# Side-chain changes in a nanobody designed against a DUF2147 protein

The target was a DUF2147 domain-containing protein from Chromatiaceae.

Target sequence: MMRRFRLLGILVLLVPLAAWSAEPSPVGFWLVQDGGAVVRLQEFGGVLNGRTVWMKESSYPSDDPEGRAGKPLLDDFNPNPALREHKRLGLQILSGFVPGDTPGVYSGGQVYNPRDGKTYSGTITLAGKDRLELRGYVVISLLGKTQTWTRVDPAKYGLKP

Starting nanobody, numbered sequentially: EVQLVESGGGLVQPGGSLTLSCAASGFTISDEEIAWYRQAPGKKRELVAAIDEDGDAYYMDSVKGRFTISRDNAKNSVYLQMNSLRAEDTAVYYCARSRGYYGPVSSWGQGTLVTVSS

Computed backbone of the complex, before any changes:
């Protein structure tokens, strides 16, 4: 008579499962480094693309040599003449980015530059949830230029989510 | 008043060289991207070369290895060294200010004529 063994109920919390895929998504709205545009990144069929959805200056300036002052900026340097009358606002400037071997890196994509009408190879690297690095390779440079883009709230720019 | 003034154009034989100058007034170029454009008769203005605030340069394919863009912030000026000139390089050359990656080009100069002819 008399021995009570109390089992110590140590409940060890199981491994937190919600941290599995902690990688932030590149999908959303991104302010370019100089503040001149917002690009919307979207994914379709595992491919990440980007469109310009807001521009700080979306019209030709008052000194436009072709008399287009106040008219919408066009894709007028595009090598394809059939595309030159398209607006820069709404233009797809990022295409074909897919997940790389490293988490948060998207590669194999292209960056279109409407200032020269050229397409460059590019890489997107997430730097946390609210920053990304866009690296485009210029033809004459051995090292690409890197831009830092910042995630923004679309409502701040009059955009729908 | 913001101005860009081009100079250094002229008549040159094929294979010759010219240096174009772009002098800025009314603003400081040290934080600006400056570009050279050209316009041949009956054609749209096309980007030739650009230099950003860090001194990194862009070139169209047809001028790579022949043209060099440079900046001198102390003189508030940008230069285009044009070597191995070809008849296809005949155009009015303009310098202009770029206002961001996707922004408009502005502050166009009056242009300087380059004629490549024998």
């Amino acid at each position: 008579m008399m021995r009570r063994f109390r089992l110590l109920g140590i409940l060890v919390l199981l491994v937190p499962l919600a941290a599995w895929s902690a990688e932030p998504s590149p999908v959303g709205f991104w302010l370019v480094q100089d503040g001149g545009a917002v690009v919307r990144l979207q994914e379709f069929g595992g491919v990440l693309n980007g469109r310009t959805v807001w521009m700080k200056e979306s019209s030709y300036p008052s000194d436009d040599p072709e008399g287009r002052a106040g008219k919408p900026l066009l894709d007028d340097f595009n090598p394809n003449p059939a595309l030159r009358e398209h607006k820069r606002l709404g233009l797809q400037i990022l295409s074909g980015f897919v997940p790389g071997d490293t988490p948060g890196v998207y590669s194999g994509g292209q960056v279109y530059n409407p200032r020269d009408g050229k397409t460059y190879s590019g890489t997107i690297t997430l730097a946390g949830k609210d920053r990304l690095e866009l690296r485009g390779y210029v033809v004459i440079s051995l090292l690409g230029k890197t831009q830092t883009w910042t995630r923004v709230d679309p409502a701040k720019y009059g955009l729908k989510p | 008043e913001v101005q860009l003034v081009e100079s250094g154009g002229g008549l040159v034989q094929p294979g010759g060289s010219l240096t174009l100058s772009c002098a800025a007034s009314g603003f400081t170029i040290s934080d600006e991207e400056i570009a050279w454009y050209r316009q041949a008769p009956g054609k749209k203005r096309e980007l030739v070369a650009a230099i950003d605030e860090d001194g990194d340069a862009y070139y169209m394919d047809s001028v790579k290895g022949r043209f060099t863009i440079s900046r001198d912030n102390a003189k508030n000026s940008v230069y285009l060294q044009m070597n191995s000139l070809r008849a296809e390089d005949t155009a009015v050359y303009y310098c202009a200010r770029s206002r961001g990656y996707y922004g408009p080009v502005s502050s166009w100069g009056q242009g300087t004529l380059v004629t490549v002819s024998s």

All complexes were modelled, and the binding outcomes were predicted from them rather than measured.

## 1. Y58V/Y102R

Y58V/Y102R was a far poorer predicted binder than the starting design. Y58 in CDR2 had rested against target V138 and K145, and Y102 in CDR3 against target I93 and P114. The candidate could not be placed reliably. A charge probably suited that nonpolar patch badly, but losing either ring could have mattered.

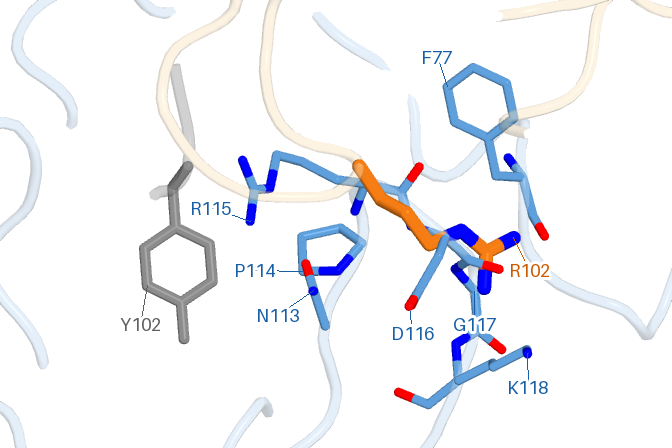
Y102R overlaid on the earlier pose near target P114, R115 and D116, with the old side chain gray, the new one orange and target residues blue. Throughout, dashed lines are the polar contacts of just the one model drawn; some don't hold up in repeat predictions, and the text doesn't count them.

## 2. D52G

D52G left computed binding about the same. This CDR2 aspartate had formed a salt bridge with target K145, whereas glycine made no lasting contact. Binder Y58 also left K145, while binder G100 gained a backbone hydrogen bond to target R115. The bridge appeared dispensable, but the change was not kept.

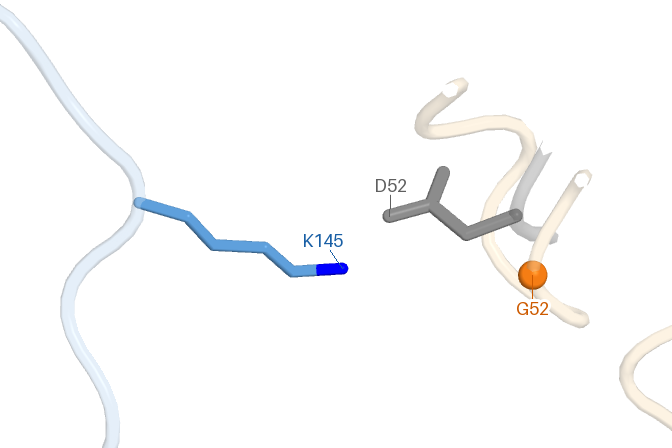
D52G beside target K145.

## 3. S107I

S107I, in CDR3, was expected to reduce affinity. Serine had made a backbone hydrogen bond with target D63, and the candidate's position was uncertain. A branched, nonpolar side chain may have fitted poorly beside this acidic loop residue.

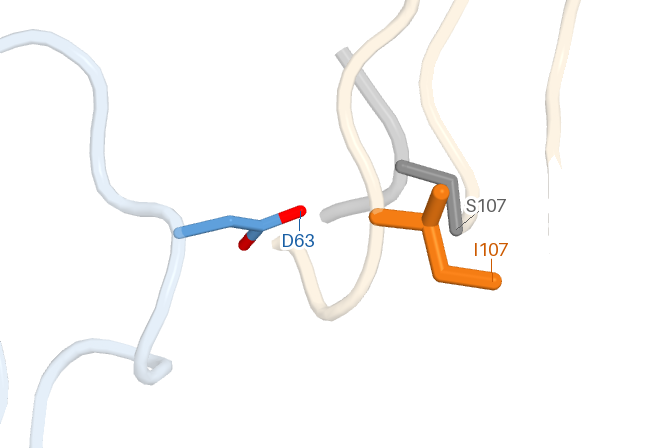
S107I beside target D63.

## 4. I34M/R99K

Computed binding went down with I34M/R99K. I34 in CDR1 had no persistent target contact, while R99 in CDR3 had lain against target E57 and formed a salt bridge with it. No dependable arrangement emerged for the candidate. Lysine may have been an imperfect substitute for arginine's broad, flat charged group, or methionine may have disturbed the nanobody internally.

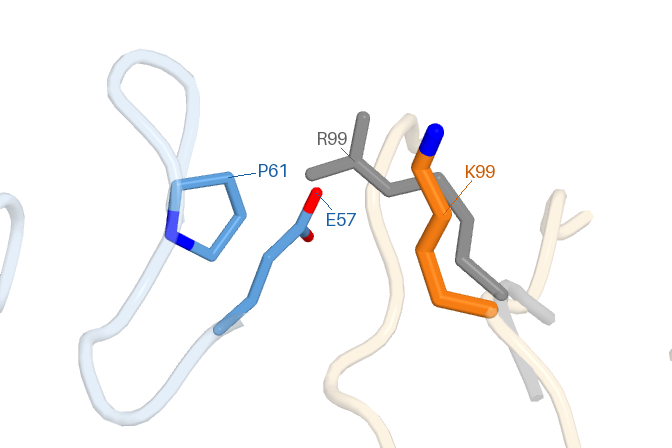
R99K with target E57 and P61.

## 5. Y101H/Y102E

With Y101H/Y102E, the modelled interface deteriorated sharply. In CDR3, Y101 had touched target N113 and made a backbone hydrogen bond to target D34, while Y102 had covered target I93 and P114. The new contacts could not be assigned. Charge at binder position 102 was again a plausible cause, though again a second change accompanied it.

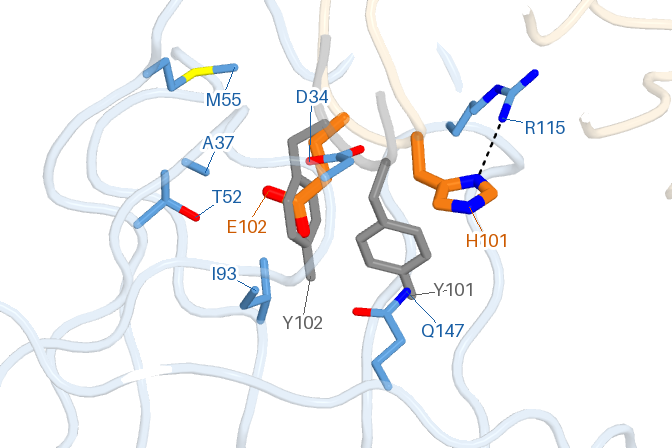
Y101H/Y102E with target D34, A37, I93 and R115.

## 6. D52E

D52E made little difference to predicted affinity. The longer glutamate preserved the salt bridge to target K145, suggesting that the flexible lysine could accommodate either acid.

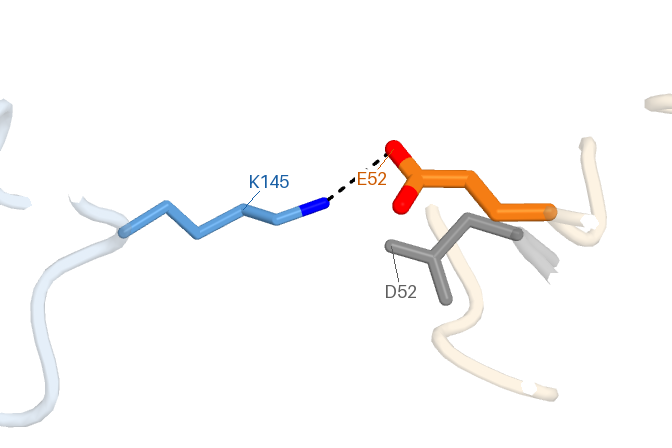
D52E beside target K145.

## 7. S98A

S98A was neither a better nor a poorer predicted binder. Alanine sat against target R115, which the CDR3 serine had only grazed. Binder V105 also reached R115, and binder Y58 exchanged its contact with target K145 for a hydrogen bond to target K118. These shifts brought no net benefit, and the starting design remained the best so far.

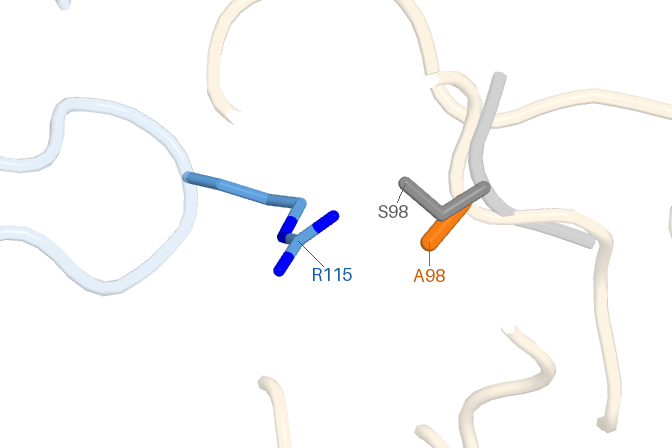
S98A beside target R115.

## 8. Y101V

Y101V improved the modelled interface and was carried forward. Valine kept the backbone hydrogen bond to target D34 but gave up the ring's contact with target N113. Binder Y58 left target K145 and gained a hydrogen bond to target D116. A smaller residue may have let CDR3 settle more comfortably, although the contacts did not clearly explain the gain.

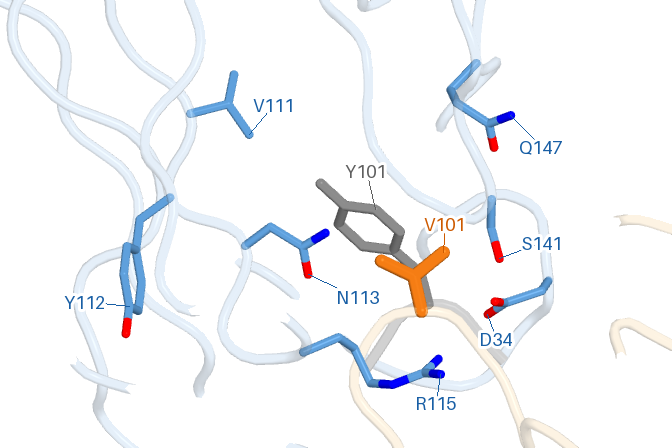
Y101V with target D34, N113 and R115.

## 9. D52Q/V101N

D52Q/V101N roughly matched the best design so far in computed binding and was set aside. Glutamine lost the salt bridge to target K145. Asparagine kept the backbone bond to target D34 and added both packing and a hydrogen bond with target N113. The two changes may have offset each other, or each may have mattered little.

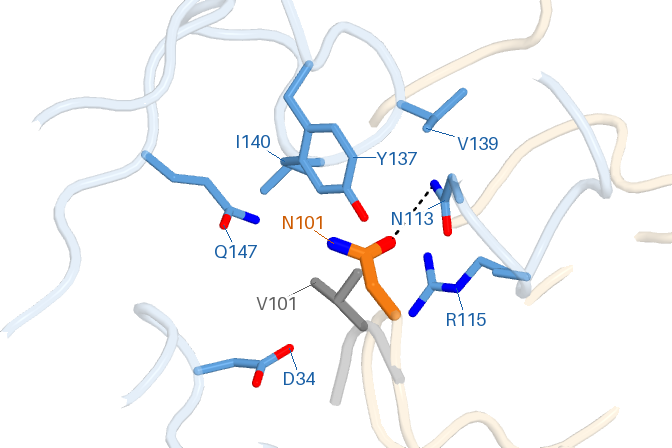
V101N with target D34, N113 and Q147.

## 10. P104K

Computed binding went down steeply with P104K. This CDR3 proline had nestled among target E57, P61 and L73, and the candidate had no reliable placement. Proline's compact ring and restricted backbone probably supplied a fit that a long, flexible lysine could not, even with an acidic residue nearby.

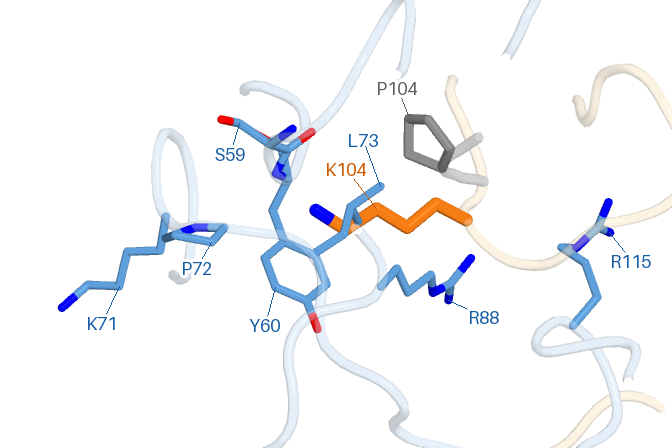
P104K overlaid on the earlier pose near target S59, L73 and R88.

## 11. S98V/Y102F

S98V/Y102F was a better predicted binder, and both changes joined Y101V. Valine lay against target R115, replacing a hydrogen bond that serine had made in the best design so far. Phenylalanine retained contact with target A37, I93 and P114, traded target V32 for T52, and gained a backbone hydrogen bond to target R88. Binder D56 also came to rest against target K145. Removing the tyrosine hydroxyl plausibly suited a largely nonpolar pocket, but neither change was tested alone.

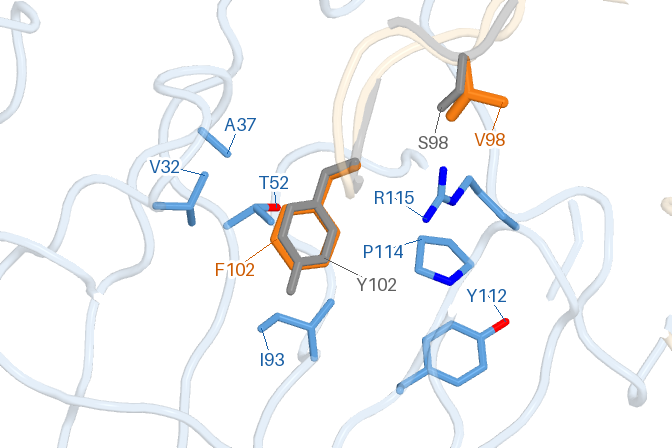
S98V/Y102F with target A37, I93, P114 and R115.

## 12. F102I

The modelled interface deteriorated with F102I, so phenylalanine stayed. Isoleucine kept the backbone bond to target R88 and the contacts with target A37, T52 and P114, but met target M55 instead of I93. Hydrophobicity alone seemed insufficient, and the flat ring probably filled the pocket more fully.

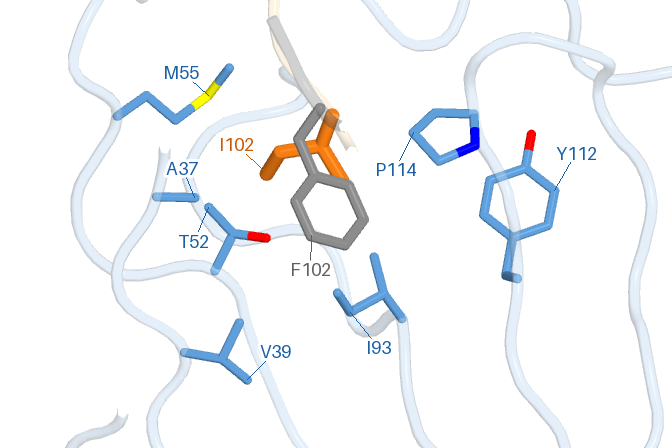
F102I with target A37, T52, M55, I93 and P114.

## 13. Y58R

Y58R was expected to leave affinity essentially unchanged and was not adopted. Tyrosine had hydrogen-bonded to target D116 and Y120 and touched target I140. Arginine instead formed a salt bridge with D116 but approached target R115, whose positive charge may have cancelled the benefit.

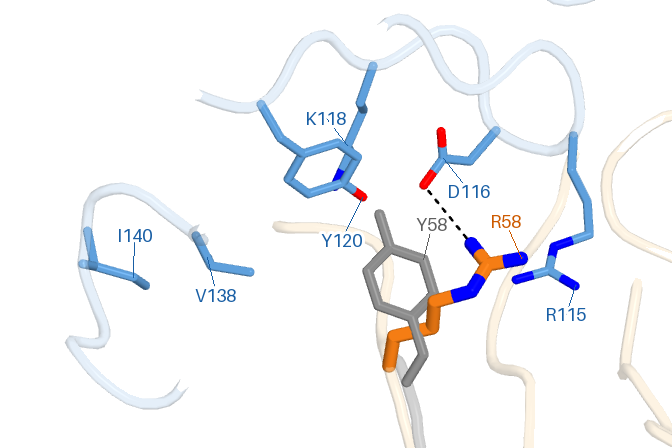
Y58R with target R115, D116, Y120 and I140.

## 14. Y58W/V101Q

Computed binding held steady with Y58W/V101Q, and neither change was retained. Tryptophan leaned on target D116 and preserved the hydrogen bond to target Y120. Glutamine kept the backbone bond to target D34 and added a hydrogen bond to target Q147. As with asparagine, the extra polar contact may only have repaid the cost of shedding water.

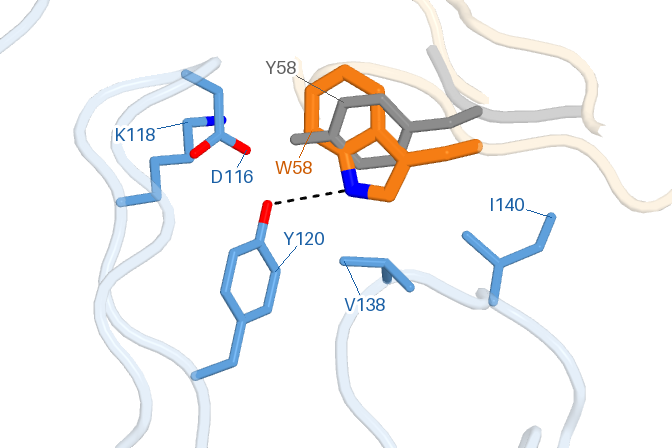
Y58W with target D116, Y120 and I140.

## 15. A57L/V98W

A57L/V98W was a comparable predicted binder and did not displace the best design so far. A57 in CDR2 had only brushed target L143, and leucine found no consistent partner. Tryptophan lay against target R115 as valine had, so the added bulk appeared to offer nothing further.

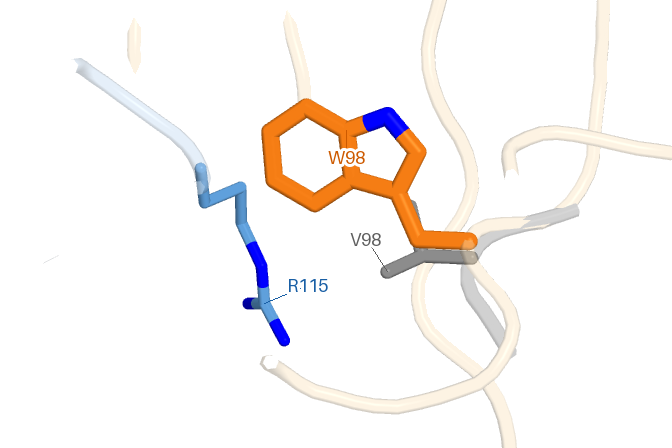
V98W beside target R115.

## 16. G100Y

G100Y was expected to enhance affinity and was kept. The CDR3 glycine had scarcely reached target D34 and R115, whereas tyrosine spread across target D34, G35, G36, K56 and E57. Binder F102 additionally met target W149, although binder S106 and S107 lost their respective contacts with target P61 and D63. The target's two glycines probably offered an exposed stretch of backbone on which a ring could lie, outweighing those losses.

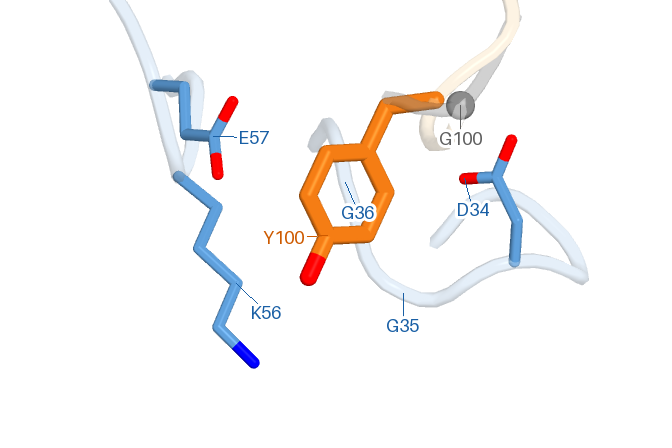
G100Y with target D34, G35, G36, K56 and E57.

## The resulting design and the target's preferences

The best design overall carried S98V/G100Y/Y101V/Y102F, all in CDR3. It was a far better predicted binder than the starting nanobody, although confidence in its modelled interface was moderate.

Final sequence: EVQLVESGGGLVQPGGSLTLSCAASGFTISDEEIAWYRQAPGKKRELVAAIDEDGDAYYMDSVKGRFTISRDNAKNSVYLQMNSLRAEDTAVYYCARVRYVFGPVSSWGQGTLVTVSS

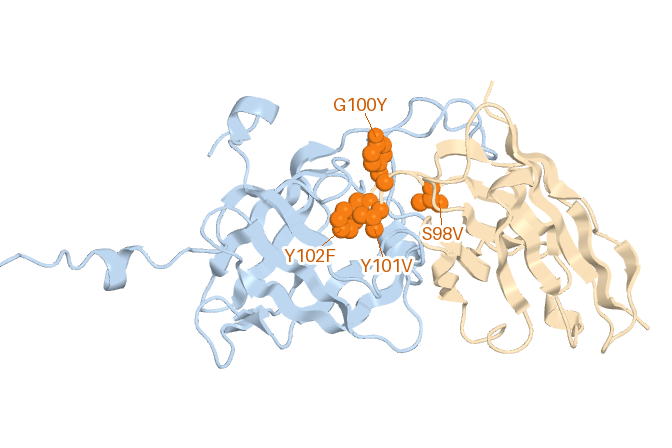
The whole final complex, with the target pale blue, the binder pale orange and the changed side chains as orange spheres.

The predictions favored an interface carried by CDR3, with a tyrosine at position 100 against target D34–G36, K56 and E57, a phenylalanine at 102 in the pocket of target V32, A37, I93, P114 and W149, and a proline at 104 against target E57, P61 and L73. At binder position 101, valine was preferred to tyrosine, with the backbone bond to target D34 preserved; asparagine and glutamine were tolerated in paired changes. The results also supported keeping binder R99 opposite target E57, although its contribution was never isolated.

Around this core, binder E33 paired with target R115, binder D52, D54 and D56 paired with target K145, and framework residues Y37, R45 and W108 met the target's D63, P65 and F77 patch. Of these, only position 52 was varied, and it did not need its charge. Binder position 58 accepted several large side chains, and position 98 accepted both small and large ones against target R115.

The predictions argued against lysine at binder position 104, isoleucine at 102 or 107 and, on the evidence of paired changes, either charge at 102. Overall, they favored well-fitting rings in CDR3 over additional polar side-chain contacts.